Substitutions in a minibinder against isochorismate pyruvate lyase

The starting design is a 63-residue minibinder that lays its fourth strand alongside a strand of its target, isochorismate pyruvate lyase from the Cyanobacteriota/Melainabacteria group. Every structure and every effect on binding described here is computed, not measured.

Target sequence: MTFYRHFTATEWEPKVGYCRALRAENFIYLSGTAPIDEDGNTFAPGDAYAQACRCFEIIRDTLQAMGSGLHQTVRTRMYVTDISQWQAFGKAHQEFFGEHPPVTTMVEVKALIAPDMLIEVEAEAIA

Starting binder: GIYVEFDGNYLDAWVDDDDADDKPVYTVDVQLKDSYGDIQFYNIKLKPDKDGNYSRRVPVFLR

Predicted starting complex, target first:
Amino acid sequence: MTFYRHFTATEWEPKVGYCRALRAENFIYLSGTAPIDEDGNTFAPGDAYAQACRCFEIIRDTLQAMGSGLHQTVRTRMYVTDISQWQAFGKAHQEFFGEHPPVTTMVEVKALIAPDMLIEVEAEAIA
Amino acid sequence: GIYVEFDGNYLDAWVDDDDADDKPVYTVDVQLKDSYGDIQFYNIKLKPDKDGNYSRRVPVFLR
């Protein structure tokens, strides 16, 4: 079985020992996706909906690079710092996944790696 | 043009800016095969420094 590992060449990938995504046959696993802009800073601080959309855009682009798409996502996990904003996160999730809904979890965590990150999303797909 | 070299430990990517438009961001995709037969895909974004030069060094850990 061949493992295909996708790297975005951040300094953290080699320092921590992880990849952006891993594909083995039809199974695709994505590392947690943070809502980062093209400079690596937190996208849209303070805006839960916009941050979730940004995460899902990155997930979509990553799946496409792995030969898949959002319609093949089977599971999402949303780790959020303020669960009272679940409707904003859920709105974004419905807009990206609503036509082919995956199984999903949303839970509140004490913190994410940067204090202005409101959400991080883990995803799995089967191509 | 856009150039890439791999020395076994690092991917070096740069742009010969004689033909480059002012300050665009370039993306370079590199595929490497490790000793286990697994494939590593690197998506490298090249942004200009303060002098307009494009150069990036990415560490690669192949087994």
């Amino acid at each position: 079985m061949t493992f295909y590992r996708h790297f975005t060449a951040t300094e953290w990938e080699p320092k921590v020992g992880y990849c952006r995504a891993l594909r083995a046959e039809n199974f695709i696993y994505l590392s947690g996706t943070a809502p980062i802009d093209e400079d690596g800073n937190t996208f849209a601080p303070g805006d839960a909906y916009a941050q979730a959309c940004r995460c899902f855009e990155i997930i979509r682009d990553t799946l496409q690079a792995m030969g898949s798409g959002l319609h093949q996502t089977v599971r999402t996990r949303m780790y959020v710092t303020d669960i009272s904003q679940w409707q904003a996160f859920g709105k974004a999730h419905q807009e990206f996944f609503g036509e082919h809904p995956p199984v999903t979890t949303m839970v509140e965590v004490k913190a994410l790696i940067a204090p202005d990150m409101l959400i991080e999303v883990e995803a799995e797909a089967i191509a | 043009g856009i150039y890439v070299e791999f020395d076994g430990n690092y991917l070096d990517a740069w742009v010969d800016d004689d033909d480059a438009d002012d300050k665009p961001v370039y993306t370079v995709d590199v595929q490497l095969k490790d000793s286990y037969g697994d494939i590593q895909f690197y998506n490298i974004k090249l942004k200009p420094d303060k002098d307009g030069n494009y150069s990036r060094r990415v560490p690669v850990f192949l087994r």

Target residues are always labelled as such; all others belong to the binder. In strand 4, Ile39, Phe41 and Asn43 make backbone hydrogen bonds with target Phe3, Arg5 and Phe7. Strand 5 meets target Ala9 and Pro14, and a binder loop reaches target Glu38 and Asp39. Each variant is made from, and compared with, the reference: the best design so far, initially this one.

Phe41 pairs with the backbone of target Arg5 and Phe7 and rests against target Tyr4, while loop residue Phe61 makes no lasting contact. How would Phe41Leu with Phe61His change the predicted interaction?

Result: It likely wouldn't change it. Leu41 keeps the same contacts and His61 stays free of the target, suggesting that the pairing needs no aromatic ring at position 41. The reference stands.

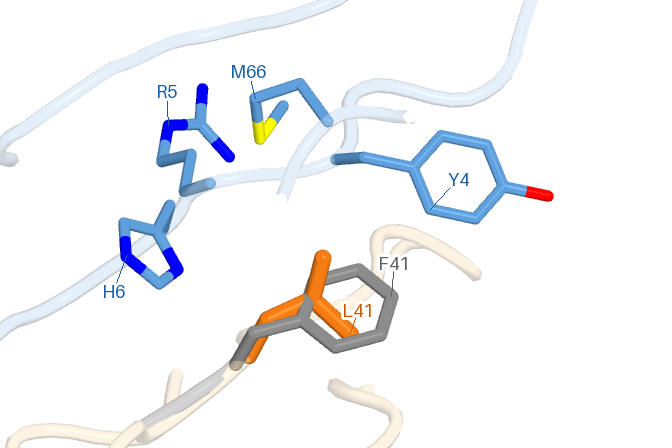
Phe41Leu, with the old side chain in gray, the new one in orange, and target Tyr4, Arg5, His6 and Met66 in blue. In every panel, a dashed line is a polar contact in that particular model; the text goes by what most predictions agree on, which may be fewer bonds.

Ile2 lies in a loop with no persistent target contact. After Ile2Val, is the binder predicted to bind more or less avidly?

Result: Apparently neither; computed binding looks unchanged. Val2 does not engage the target either, and it is not kept.

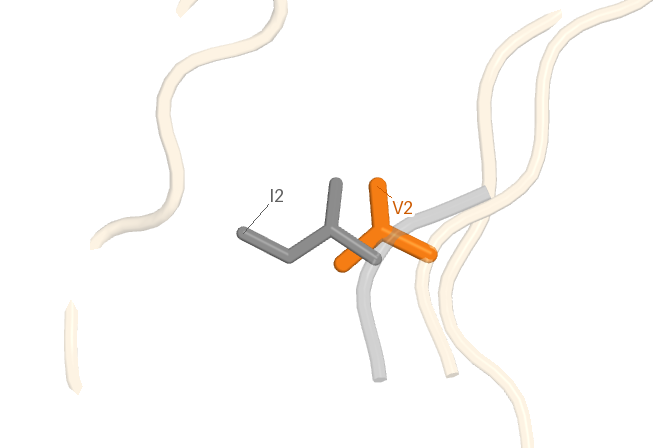
Ile2Val, with no target residue near enough to draw.

Ile39 pairs with target Phe3 and Arg5 and touches target Tyr4, while Tyr42 lies against target Phe7. Does Ile39Met with Tyr42Leu reduce predicted affinity?

Result: Yes, predicted affinity seems to decrease, and the binder can no longer be placed reliably. Isoleucine and tyrosine both suit strands, so either replacement might unsettle the pairing; their effects cannot be separated here.

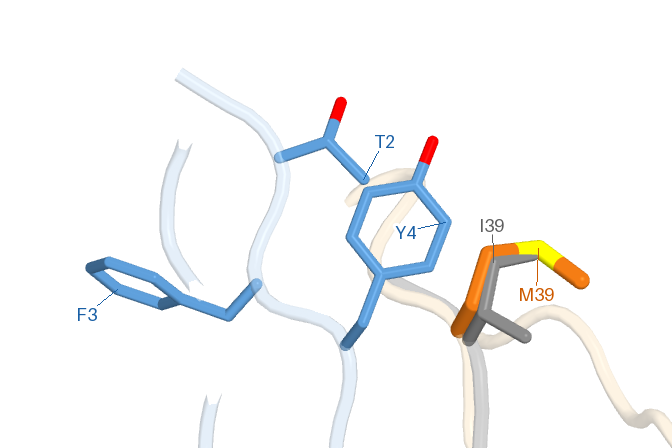
Ile39Met beside target Thr2, Phe3 and Tyr4.

Phe61 has no steady partner on the target. How would Phe61Leu alone change the modelled interaction?

Result: It would probably stay the same. Leu61 reaches target Pro14, in a helix, but this nonpolar contact appears to add little, and Phe61 stays.

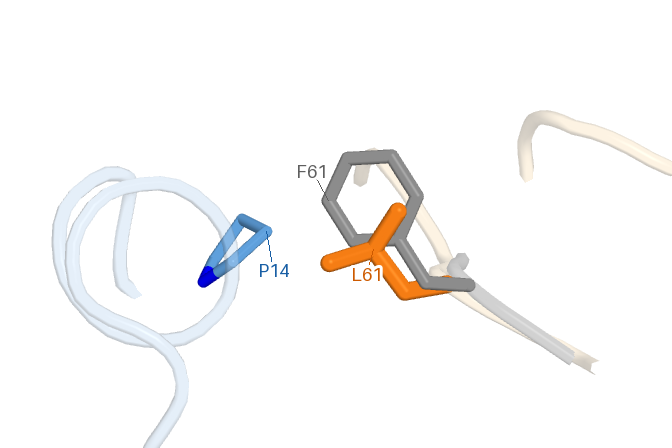
Phe61Leu with target Pro14.

Asp38, in strand 4, touches target Phe3, hydrogen-bonds to its backbone and forms a salt bridge with target Arg5. After Asp38Phe, is the binder expected to bind more or less avidly?

Result: Less avidly, the prediction suggests, and no dependable binding arrangement emerges. A phenyl ring offers neither charge nor comparable hydrogen bonding, which may explain the loss.

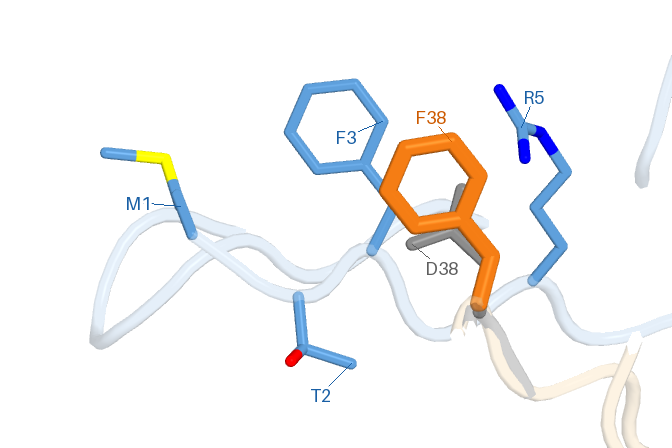
Asp38Phe among target Met1, Thr2, Phe3 and Arg5.

Phe41 combines strand pairing with contact to target Tyr4, and Pro59, in strand 5, sits against target Pro14. Does Phe41Thr with Pro59Arg reduce computed affinity?

Result: No, computed affinity seems to increase, and this variant becomes the reference. Thr41 keeps the pairing and trades the contact with target Tyr4 for a hydrogen bond to target His6; Arg59 still touches target Pro14. Threonine's hydroxyl and preference for strands may help, but the gain belongs to the pair.

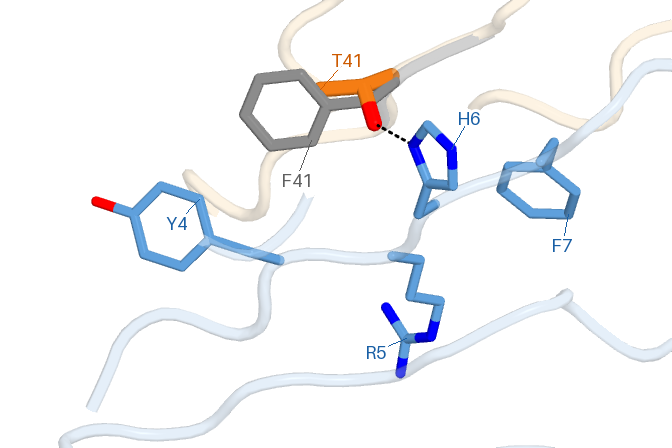
Phe41Thr alongside target Tyr4, Arg5, His6 and Phe7.

Tyr42 leans on target Phe7, and Arg56, in strand 5, hydrogen-bonds to the backbone of target Ala9. How would Tyr42Thr with Arg56Trp change the predicted interaction?

Result: It is predicted to weaken it greatly, leaving the binder's position uncertain. Threonine may be too small to cover the target's ring, and tryptophan may be unable to imitate arginine's flexible reach to the backbone. Either could be responsible.

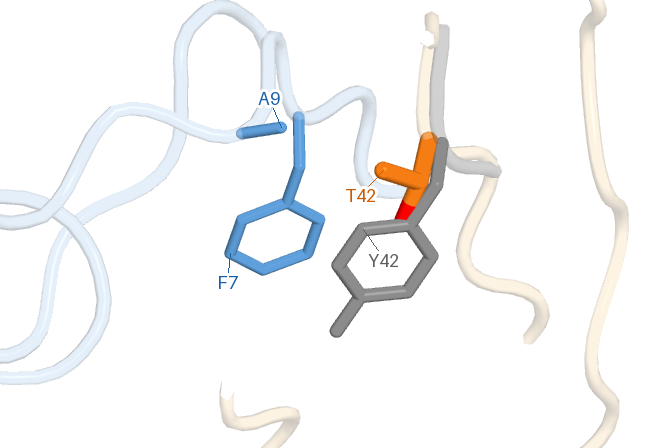
Tyr42Thr near target Phe7 and Ala9.

Ser55, in strand 5, has no regular contact with the target. After Ser55Tyr, is modelled binding more or less avid?

Result: Apparently neither; modelled binding looks unchanged. Even the much larger tyrosine finds no partner, and Ser55 stays.

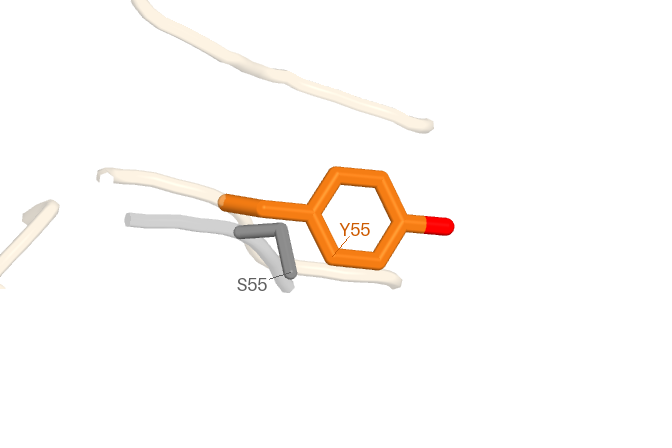
Ser55Tyr, with no target residue close enough to show.

Loop residue Lys47 hydrogen-bonds to the backbone of target Glu38 and forms a salt bridge with target Asp39. Does Lys47Arg reduce predicted affinity?

Result: No, predicted affinity seems steady. Arg47 keeps the hydrogen bond but loses the salt bridge, which may therefore contribute little. The reference retains lysine.

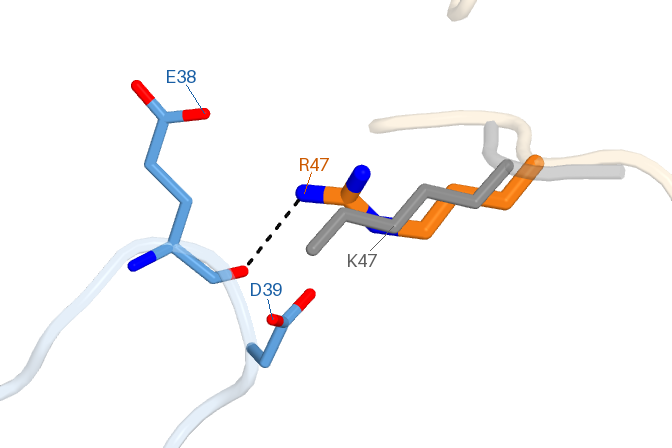
Lys47Arg beside target Glu38 and Asp39.

Tyr3, in strand 1, makes no sustained target contact, while Gln40, in strand 4, touches target Phe7. How would Tyr3Lys with Gln40Asn change the computed interaction?

Result: It would strengthen it, by this prediction, and both substitutions enter the reference. Asn40 still touches target Phe7 and now also packs against and hydrogen-bonds to target Arg5, although Thr41 loses its bond to target His6. The shorter amide plausibly fits this spot better. Lys3 stays off the target, but an indirect contribution cannot be excluded.

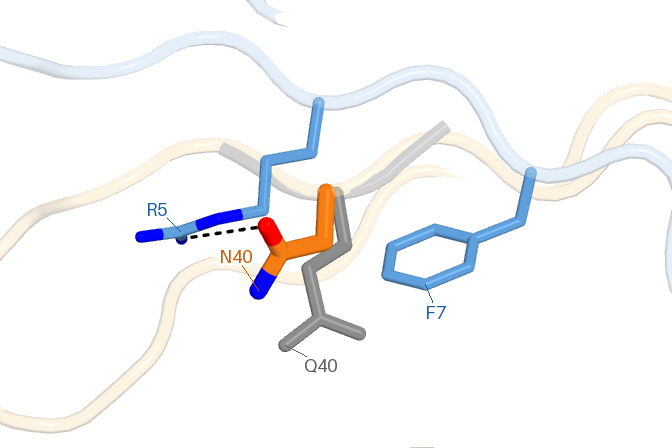
Gln40Asn with target Arg5 and Phe7.

Asn40 now hydrogen-bonds to target Arg5 and lies against both it and target Phe7. After Asn40Glu, is the binder predicted to bind more or less avidly?

Result: Much less avidly, the model indicates. Glu40 touches only target Phe7. Thr41 regains its bond to target His6 and Val60 meets target Ala9, but Arg56 and Val58 leave that alanine and Arg59 leaves target Pro14. Glutamate's charge might seem suited to target Arg5, yet no salt bridge forms, so side-chain length and geometry probably matter more here.

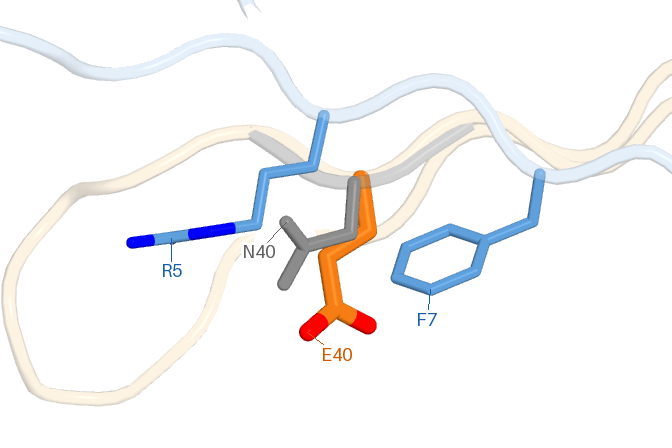
Asn40Glu with target Arg5 and Phe7.

Val58, in strand 5, rests on target Ala9. Does Val58Pro reduce expected affinity?

Result: Yes, expected affinity seems to decrease. Pro58 makes no lasting contact, Val60 takes its place against target Ala9, and Arg56 and Arg59 lose their target contacts. Proline lacks a backbone NH and restricts the chain, so it may distort the strand as well as remove valine's packing.

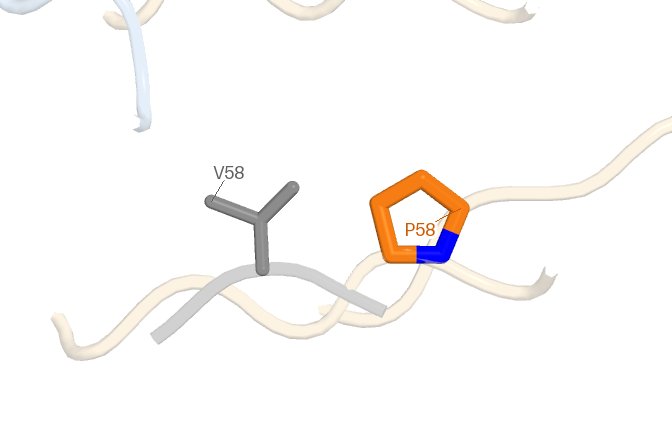
Val58Pro, with the old binder laid onto the new pose and no target residue near enough to draw.

Thr41 pairs with the backbone of target Arg5 and Phe7, and Tyr42 packs against the latter. How would Thr41Leu with Tyr42Asn change the modelled interaction?

Result: The modelled interaction would be far weaker, with no trustworthy placement of the binder. Leucine was tolerated at position 41 earlier, whereas each variant lacking Tyr42 has lost its placement. Suspicion therefore falls on removing the ring, though that change is not isolated.

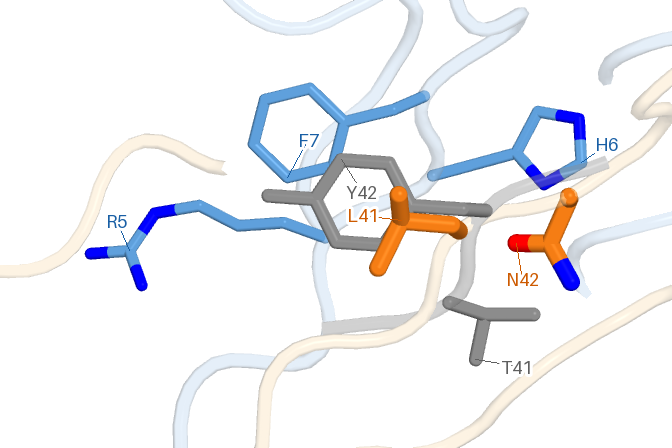
Thr41Leu and Tyr42Asn, laid onto the earlier design's pose, with target Arg5, His6 and Phe7.

Asn43 pairs with the backbone of target Phe7, and in the current reference Phe61 touches target Pro14. After Asn43Asp with Phe61Lys, is computed binding more or less avid?

Result: Less avid, it seems from the prediction. Asp43 keeps the pairing, but Lys61 only grazes target Pro14, Arg59 loses that proline, and Asn40 loses its hydrogen bond to target Arg5. Lysine may suit the proline's nonpolar surface poorly, although the new charge at position 43 could also matter.

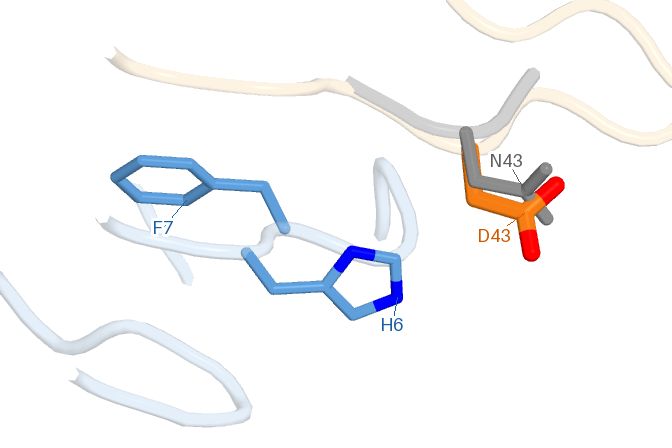
Asn43Asp beside target His6 and Phe7.

Lys47 hydrogen-bonds to the backbone of target Glu38, and Val58 contacts target Ala9. Does Lys47Arg with Val58Ser reduce predicted affinity?

Result: Yes, predicted affinity seems to fall sharply. Arg47 keeps its bond and adds packing and a salt bridge with target Glu38. However, Ser58, Arg56 and Arg59 lose their contacts as Val60 moves onto target Ala9. Lys47Arg alone was neutral earlier, and Val58Pro produced the same rearrangement, so losing valine is the likelier cause.

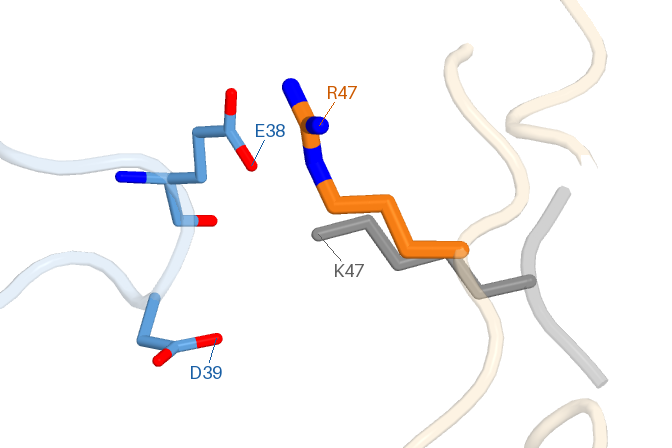
Lys47Arg near target Glu38 and Asp39.

Ile2 still makes no persistent target contact. How would Ile2Val change the predicted interaction in the present reference?

Result: This time it is predicted to strengthen it, and Val2 joins the reference. Val2 itself stays off the target, while Leu62 gains contacts with target Arg5 and Phe7. The contacts do not explain how one leads to the other, but a substitution's effect evidently can depend on the rest of the sequence.

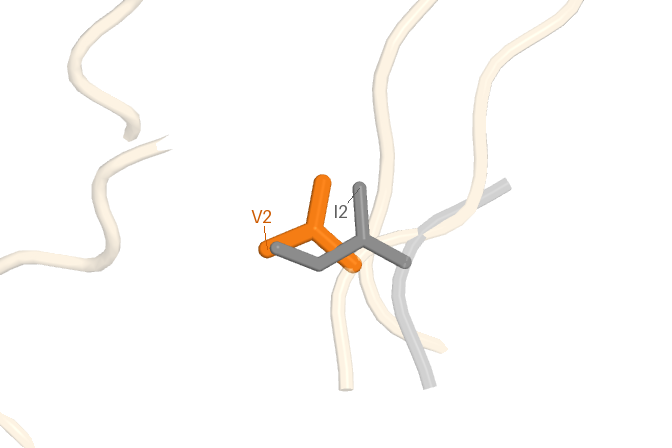
Ile2Val, with no target residue within drawing range.

Asp38 touches and hydrogen-bonds to target Phe3 and forms a salt bridge with target Arg5; Ile44, also in strand 4, just brushes target Ala9. After Asp38Ala with Ile44Gln, is the binder expected to bind more or less avidly?

Result: Far less avidly, as modelled. Ala38 keeps only the packing against target Phe3. Gln44 gains a hydrogen bond to the backbone of target Thr8, Thr41 adds bonds to target Arg5 and His6, and Lys47 swaps its bond to target Glu38 for a salt bridge, but Arg56 and Arg59 lose their contacts. As with Asp38Phe, removing the carboxylate is a plausible cause, though Gln44 may share the blame.

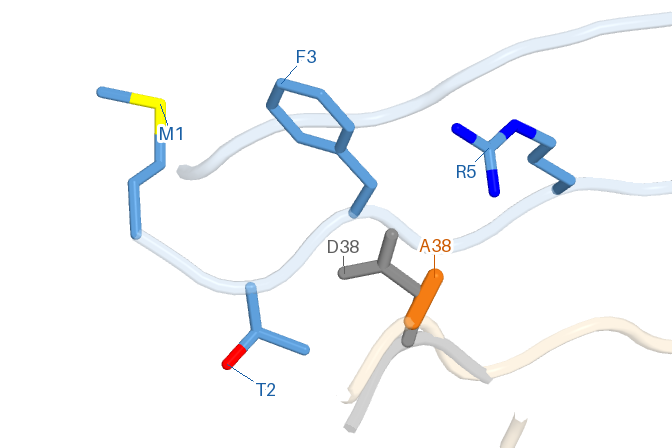
Asp38Ala among target Met1, Thr2, Phe3 and Arg5.

Loop residue Leu62 lies against target Arg5 and Phe7. Does Leu62Met reduce computed affinity?

Result: Yes, computed affinity seems to decrease. Met62 holds neither contact, and added packing of Asn40 against target Arg5 does not compensate. Branched leucine may settle on this surface more readily than flexible methionine.

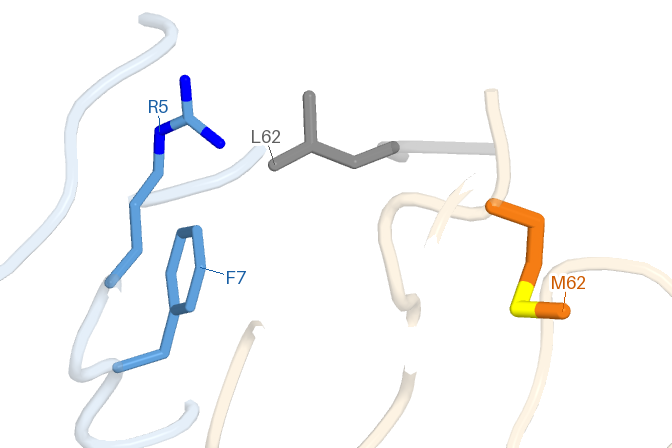
Leu62Met with target Arg5 and Phe7.

The best design overall carries Ile2Val, Tyr3Lys, Gln40Asn, Phe41Thr and Pro59Arg. It is predicted to bind far better than the starting design, with a confidently modelled interface.

Final binder: GVKVEFDGNYLDAWVDDDDADDKPVYTVDVQLKDSYGDINTYNIKLKPDKDGNYSRRVRVFLR

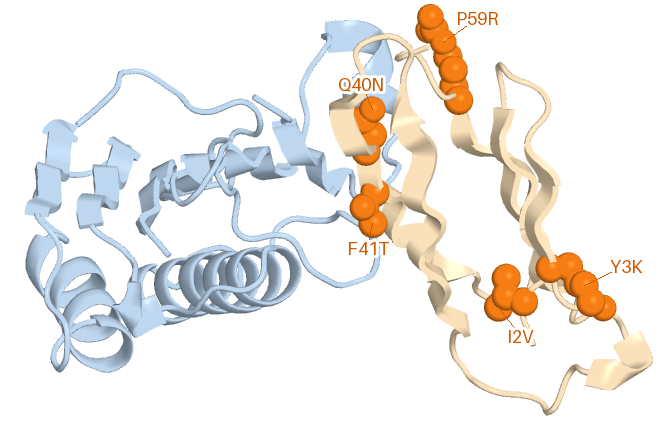
The final complex, with the target pale blue, the binder pale orange and side chains that differ from the start as orange spheres.

For this target, the predictions favor a strand that pairs with target Phe3, Arg5 and Phe7 through the backbone of Ile39, Thr41 and Asn43. Along that strand, they favor a carboxylate at position 38 and a short neutral amide at 40 for target Arg5, which also forms a salt bridge with Asp34 in the final design. An aromatic ring at 42 probably serves target Phe7.

Beyond the paired strand, they favor valine at 58 against target Ala9, with Arg56 bonded to that alanine's backbone and Arg59 against target Pro14. Leucine suits position 62, against target Arg5 and Phe7. Phe61 ends up touching target Phe7, Glu13, Pro14 and Gly17, although its position tolerated changes early on, and either lysine or arginine serves at 47.

The predictions disfavor removing Asp38, placing glutamate at 40 or methionine at 62, replacing Val58 with proline or probably serine, and, on evidence from paired substitutions only, giving up Tyr42. New polar contacts elsewhere do not rescue variants in which strand 5 loses its hold on target Ala9 and Pro14.